The target is a thioredoxin-like fold domain-containing protein from Hungatella.

Target sequence: MKKVLMMIQESCPYCRQALRMMDELKAERPEFQAVEVKIVDENREKAFADSLDYWYVPTYFVDGVKVHEGVLTVDKVRKVYERALDL

Starting binder sequence: SLPKLERTIREKIRAMVEAGVSFETSVRAIMDFLRRNGVTDVTESEVREIVSDAQEYFIGAMAQ

Predicted structure:
């Protein structure tokens, strides 16, 4: 199972939307509950955030590869989970 | 790449959107910032795209 990193800002409404989509997908697809997502706030971890290549939050990395950046749809969040599960 | 510069540019554009700065003035401000920081390989066309994308993102966030 691949490791997922999600970069956020706590005040970002798009990040809150993405978190809701993640919850909805885990309720719909129980296998997604096995995917561990490390959630990092860029303002709490500035040096770490500066080492990563992204413009917008939320951003997902799967095994260190950026797969999506910015505003998300449920379909795009589902694809993050599917990639982590090698589906 | 230099991810630290990207976050700085993003936050400058956020501040300009919040202050109601026009698109054209914002492009000039970012061009000036890049020049002051020795960045010479980014075209005005690329800066216009960066500013346009960032404005859409932040305006959308403000509407939430």

All structures and binding outcomes here are computed predictions, not measurements.

The first variant makes the swap Ile50Tyr in the starting binder, our initial template, and underperforms it in silico. Ile50, in helix 3, rests against target Trp55, whereas tyrosine only grazes target Tyr56. Binder Glu6 also loses its hydrogen bond to Trp55. A compact aliphatic side chain seems to fit beside this tryptophan better than an aromatic ring.

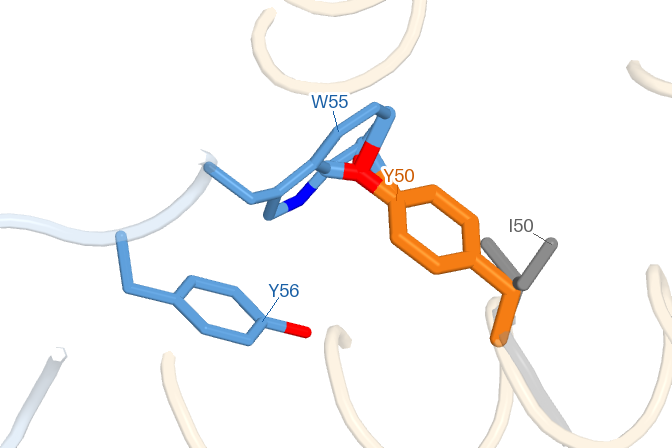
Ile50Tyr is shown near target Trp55 and Tyr56, with the old side chain gray, the new one orange and target residues blue. Throughout, dashed lines are the polar contacts of just the one model drawn; the text follows the consensus of the predictions, so the two can differ.

Lys4Arg and Gln64Val together are predicted to be harmful. Either residue at position 4 merely brushes target Asp50. At the binder's C-terminus, valine still lies against target Pro13 and Tyr14 but cannot make glutamine's hydrogen bond to target Gln17. Binder Arg7 also loses its salt bridge to target Glu42, and binder Ala54 its packing against target Tyr56. Neither swap can be blamed alone.

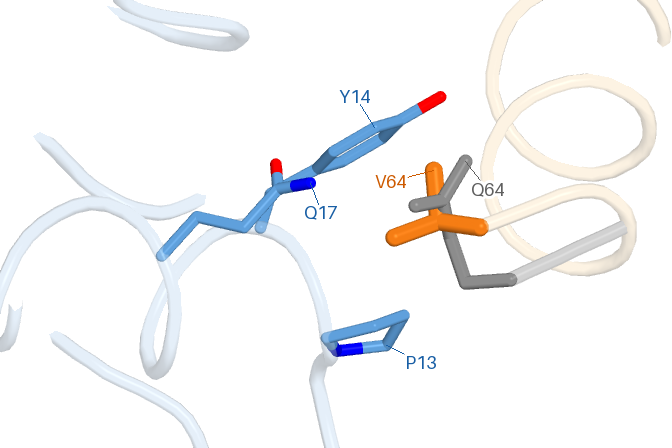
Gln64Val is shown with target Pro13, Tyr14 and Gln17.

Combining Ile9Tyr with Glu56Asp gives a variant that greatly underperforms in silico, with no reliable placement on the target. In the template, Ile9 of helix 1 leans on target Trp55, while Glu56 of helix 3 makes no lasting contact. Crowding by the larger tyrosine is therefore the likelier cause.

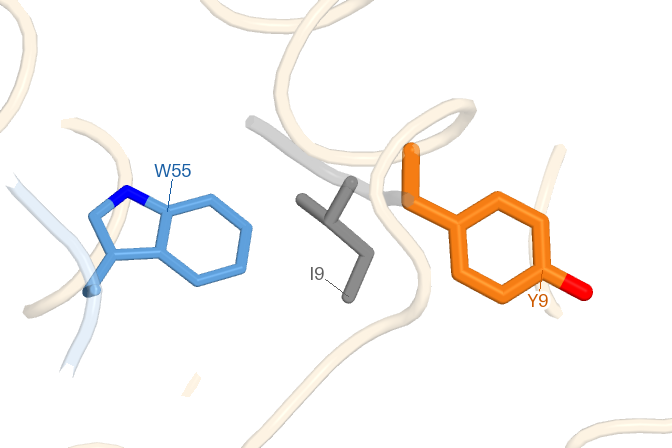
Ile9Tyr is shown beside target Trp55.

Pairing Pro3Leu with Glu56Asp outperforms the template by a wide margin in silico. The contacts do not explain why: Pro3 only skims target Asp53, neither new residue touches the target consistently, and binder Glu6 loses its hydrogen bond to target Trp55. Replacing proline may let the start of helix 1 settle differently, but the swaps are not tested separately. Both are carried into the new template. That Asp56 is tolerated here also strengthens the case against Tyr9.

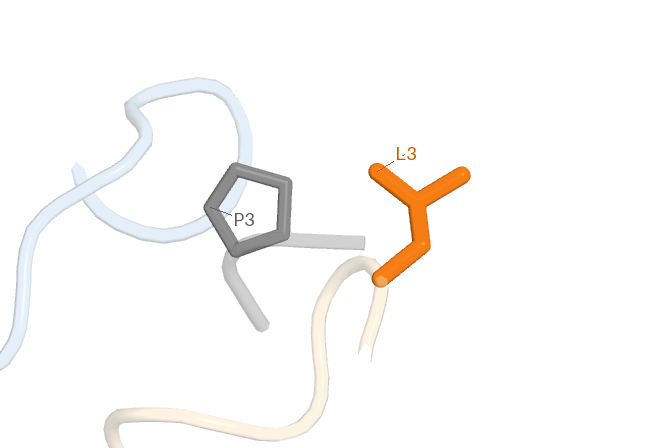
Pro3Leu is shown with the old binder laid onto the new pose and no target residue close enough to draw.

Asp53Tyr with Ala61Arg, both in binder helix 3, is predicted to be harmless but no improvement, so the template stands. Tyr53 turns a glancing contact with target Tyr56 into packing. Arg61 keeps alanine's contacts with target Tyr14, reaches target Cys12 and Pro13, and hydrogen-bonds to target Gln9. Binder Gly60 gains a backbone hydrogen bond to Tyr14. However, binder Arg14, Ala54 and Tyr57 lose hydrogen bonds to Gln9, Tyr56 and Tyr14, respectively, so gains and losses may cancel.

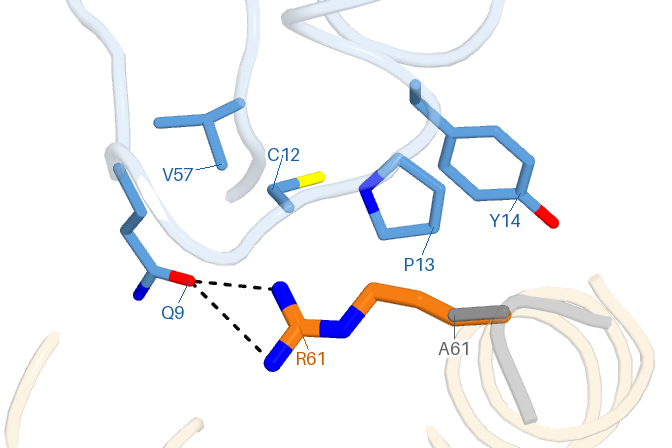
Ala61Arg is shown among target Gln9, Cys12, Pro13 and Tyr14.

The swap Arg10Phe is predicted to be very harmful, leaving no dependable model of the complex. From helix 1, Arg10 forms a salt bridge with target Glu42, hydrogen-bonds to the backbone of target Trp55, and lies against Trp55 and neighboring Tyr56. Phenylalanine could offer packing but neither polar interaction, which probably accounts for the loss.

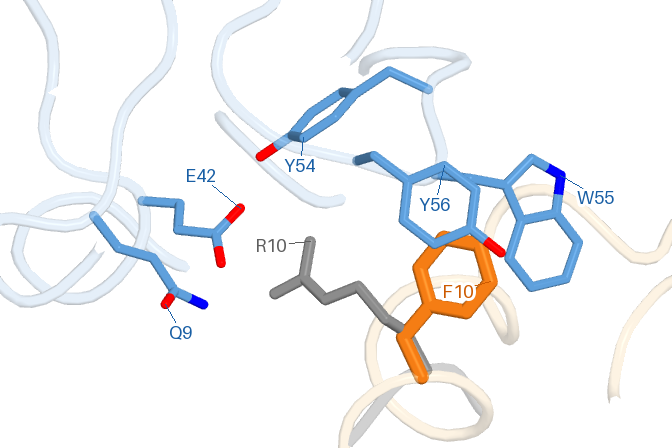
Arg10Phe is laid onto the template's pose near target Glu42, Trp55 and Tyr56.

With Tyr57Met, the binder falls far below the template in silico, and its position becomes uncertain. Tyr57, in helix 3, nestles against target Tyr14 and Tyr56, makes a backbone hydrogen bond to Tyr14, and bonds to the backbone of target Val57. Methionine is hydrophobic too, but lacks the flat ring and hydroxyl that appear to suit this site.

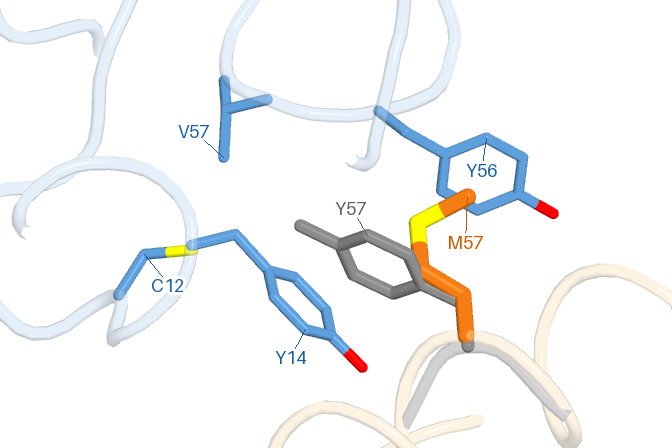
Tyr57Met is laid onto the template's pose near target Tyr14, Tyr56 and Val57.

Ile50Trp underperforms severely in silico. No trustworthy pose remains to show what replaces isoleucine's contact with target Trp55. Together with the tyrosine variant, this suggests limited room at position 50, since the larger ring fares worse.

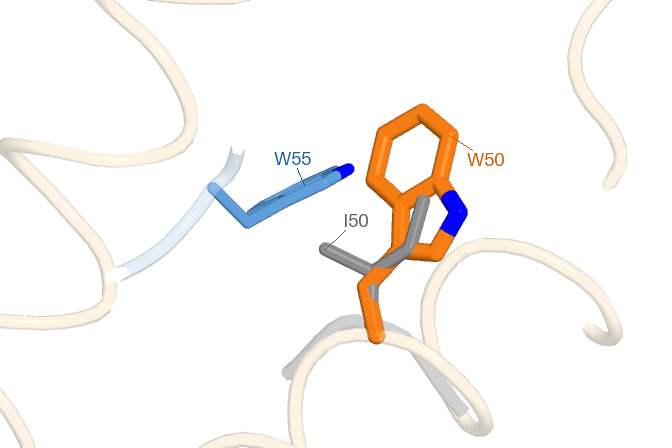
Ile50Trp is shown beside target Trp55.

Near the start of helix 1, Lys4Asn is predicted to be harmful. Both side chains make only marginal contact with target Asp50, so the contacts offer no explanation. Lysine's charge may provide a longer-range attraction to this acidic part of the target.

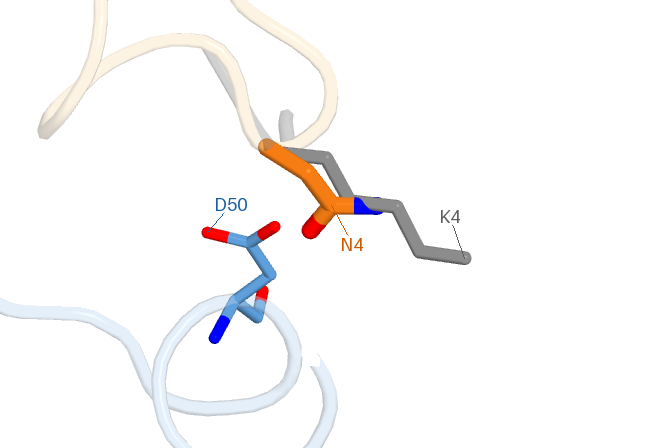
Lys4Asn is shown near target Asp50.

The Arg7Trp variant greatly underperforms in silico and cannot be placed with confidence. In the template, Arg7 of helix 1 lies along target Glu42 and Ala49 and forms salt bridges with target Glu42 and Asp50. A bulky, neutral indole is probably a poor partner for these carboxylates.

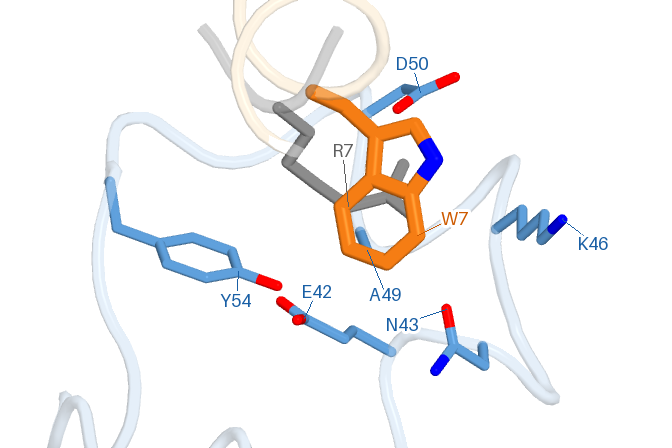
Arg7Trp is shown among target Glu42, Lys46, Ala49 and Asp50.

Glu11Lys combined with Ala61Leu is predicted to be very harmful. Binder Glu11 sits near the like charge of target Glu42 but hydrogen-bonds to target Gln9, whereas lysine finds no stable partner. Leu61 retains the contacts with target Tyr14 and adds target Pro13, while binder Leu3 and Gly60 also gain contacts. Against this, binder Leu2 leaves target Trp55, and binder Arg7 loses its bridge to Glu42 and its packing with target Ala49. Removing an apparent repulsion need not pay, although either swap could be responsible.

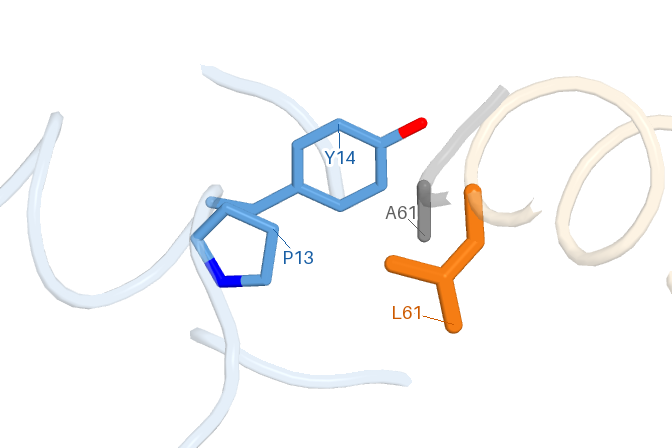
Ala61Leu is shown with target Pro13 and Tyr14.

A variant carrying Glu6Arg and Asp41Thr underperforms in silico. Binder Glu6 touches target Trp55 and lies near the negative charge of target Asp53. Arginine keeps the Trp55 contact but hydrogen-bonds to the target backbone at Ala49, Leu52 and Tyr54 without pairing with Asp53. Meanwhile, binder Arg7 parts from Ala49, and binder Arg14 loses its bond to target Gln9. These shifts may outweigh the new bonds. Loop position 41 has no persistent target contact either way, though an effect on the binder's fold remains possible.

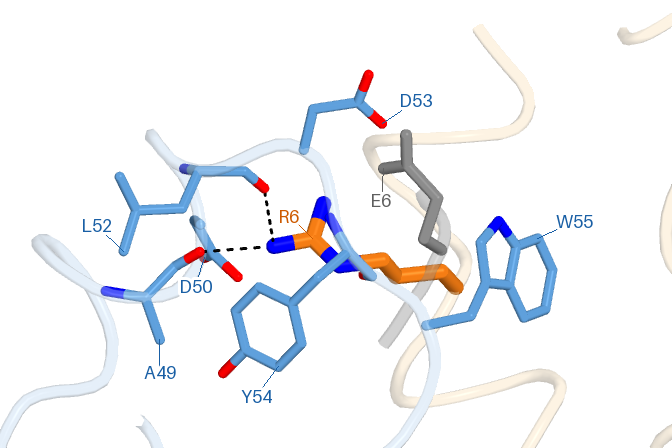
Glu6Arg is shown with target Ala49, Leu52, Asp53, Tyr54 and Trp55.

Leu2Ile is predicted to be harmless, about level with the template, and is not carried forward. Both isomers rest against target Trp55, suggesting that this end of helix 1 tolerates a change in branching.

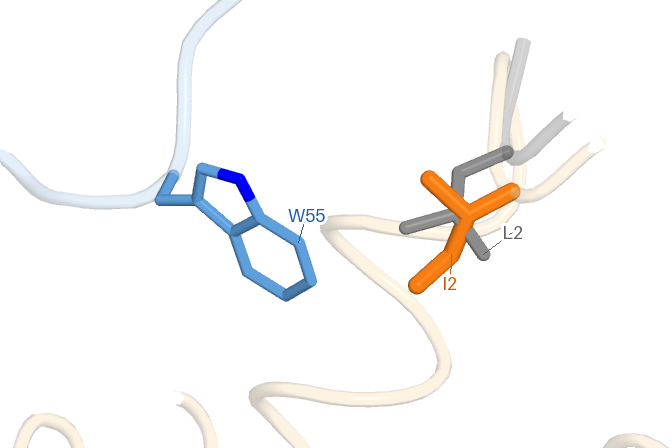
Leu2Ile is shown beside target Trp55.

Together, Arg7Tyr and Arg14Glu underperform drastically in silico, yielding no credible pose. The first removes the charge that pairs with target Glu42 and Asp50, and the second replaces a hydrogen-bond donor to target Gln9. Helix 1 probably becomes too negative for this surface, though the individual costs are unknown.

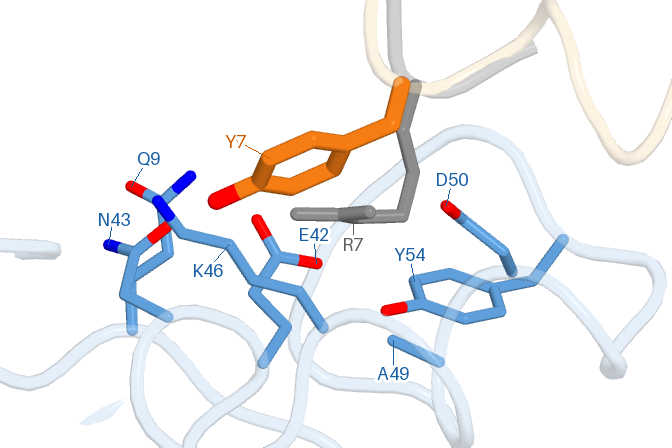
Arg7Tyr is laid onto the template's pose near target Glu42, Ala49 and Asp50.

Arg7Leu with Tyr57Phe is predicted to be very harmful, and the binder's placement is unresolved. Leucine cannot form salt bridges with target Glu42 and Asp50. Phenylalanine keeps the ring but lacks the hydroxyl that bonds to the backbone of target Val57. Since replacing Arg7 alone can be just as damaging, this variant does not establish the hydroxyl's worth.

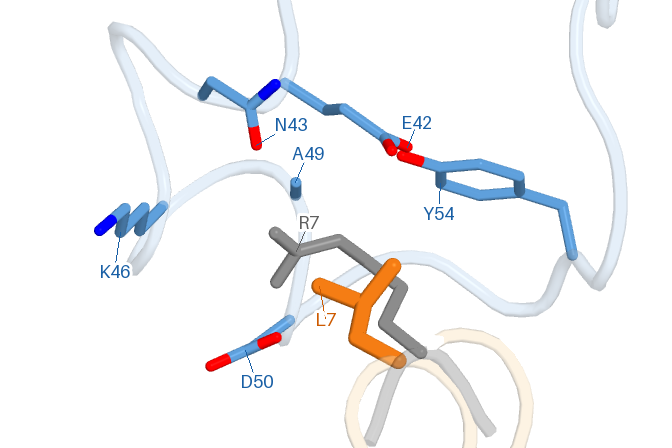
Arg7Leu is laid onto the template's pose near target Glu42, Ala49 and Asp50.

Ile9Val underperforms by a large margin in silico. Valine still touches target Trp55, and binder Glu6 even regains its hydrogen bond to that residue, so the contacts leave the drop unexplained. Given the earlier tyrosine variant, position 9 may need isoleucine's particular size and shape.

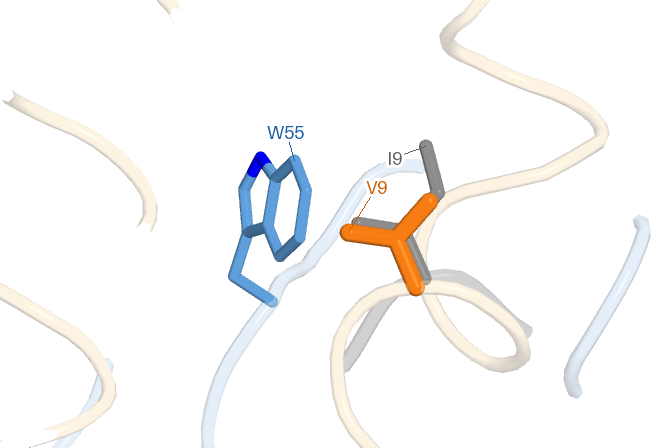
Ile9Val is shown beside target Trp55.

Glu6Lys is predicted to be helpful, and this variant becomes the template. Lysine preserves the packing against target Trp55 while turning a like-charge encounter with target Asp53 into a salt bridge. Binder Leu3 now meets Asp53, and binder Gly60 makes a backbone hydrogen bond to target Tyr14. Binder Arg7 trades its bridge to target Glu42 and contact with target Ala49 for packing against target Lys46. The pairing with Asp53, absent from the Glu6Arg variant, plausibly matters more than positive charge alone.

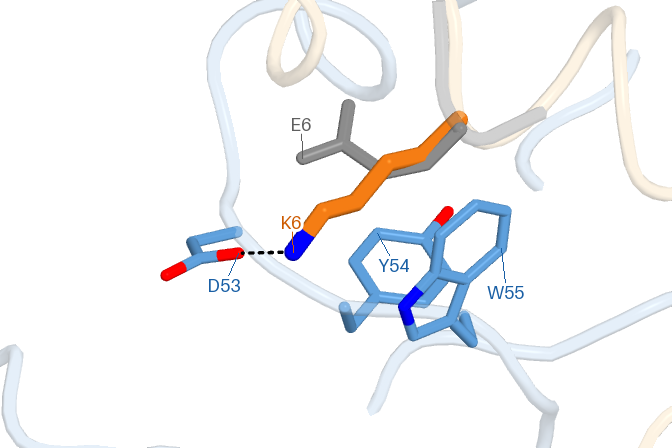
Glu6Lys is shown with target Asp53, Tyr54 and Trp55.

Leu3Pro with Lys6Arg underperforms this template in silico. Proline gives up leucine's contact with target Asp53. Arginine keeps the Asp53 salt bridge and lies against both Asp53 and target Trp55, while binder Tyr57 gains contact with target Val71. Because the bridge survives, proline is the more natural suspect, but arginine may also fit less well than lysine.

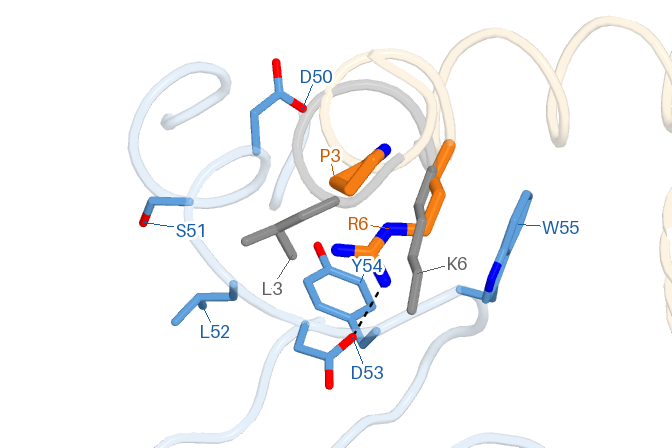
Leu3Pro and Lys6Arg are shown near target Asp53, Tyr54 and Trp55.

The best design overall carries Pro3Leu, Glu6Lys and Glu56Asp. It far outperforms the starting binder in silico, and its interface is predicted with confidence.

Final binder sequence: SLLKLKRTIREKIRAMVEAGVSFETSVRAIMDFLRRNGVTDVTESEVREIVSDAQDYFIGAMAQ

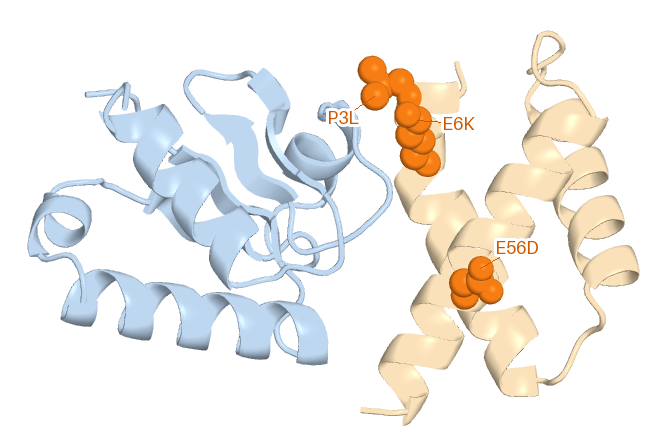
The final complex is shown with the target pale blue, the binder pale orange and side chains that differ from the start as orange spheres.

Against this target, the predictions favor a binder that surrounds target Trp55 with aliphatic side chains: isoleucine at positions 9 and 50, and leucine or isoleucine at 2. They also favor a basic face on helix 1, with binder Lys6, Arg7 and Arg10 pairing with target Asp53, Asp50 and Glu42, respectively. Binder Lys4 is best retained, as are Glu11 and Arg14, which hydrogen-bond to target Gln9. Leucine appears preferable to proline at position 3, although that evidence comes from paired swaps.

Along helix 3 and the tail, the favored arrangement sets binder Tyr57 against target Tyr14 and Tyr56, supported by binder Ala54, Gly60 and Ala61, with binder Gln64 reaching target Gln17. The predictions discourage aromatic rings at position 50, resizing Ile9, neutral residues at 7 or 10, and methionine at 57. They give little reason to add contacts at the expense of existing hydrogen bonds.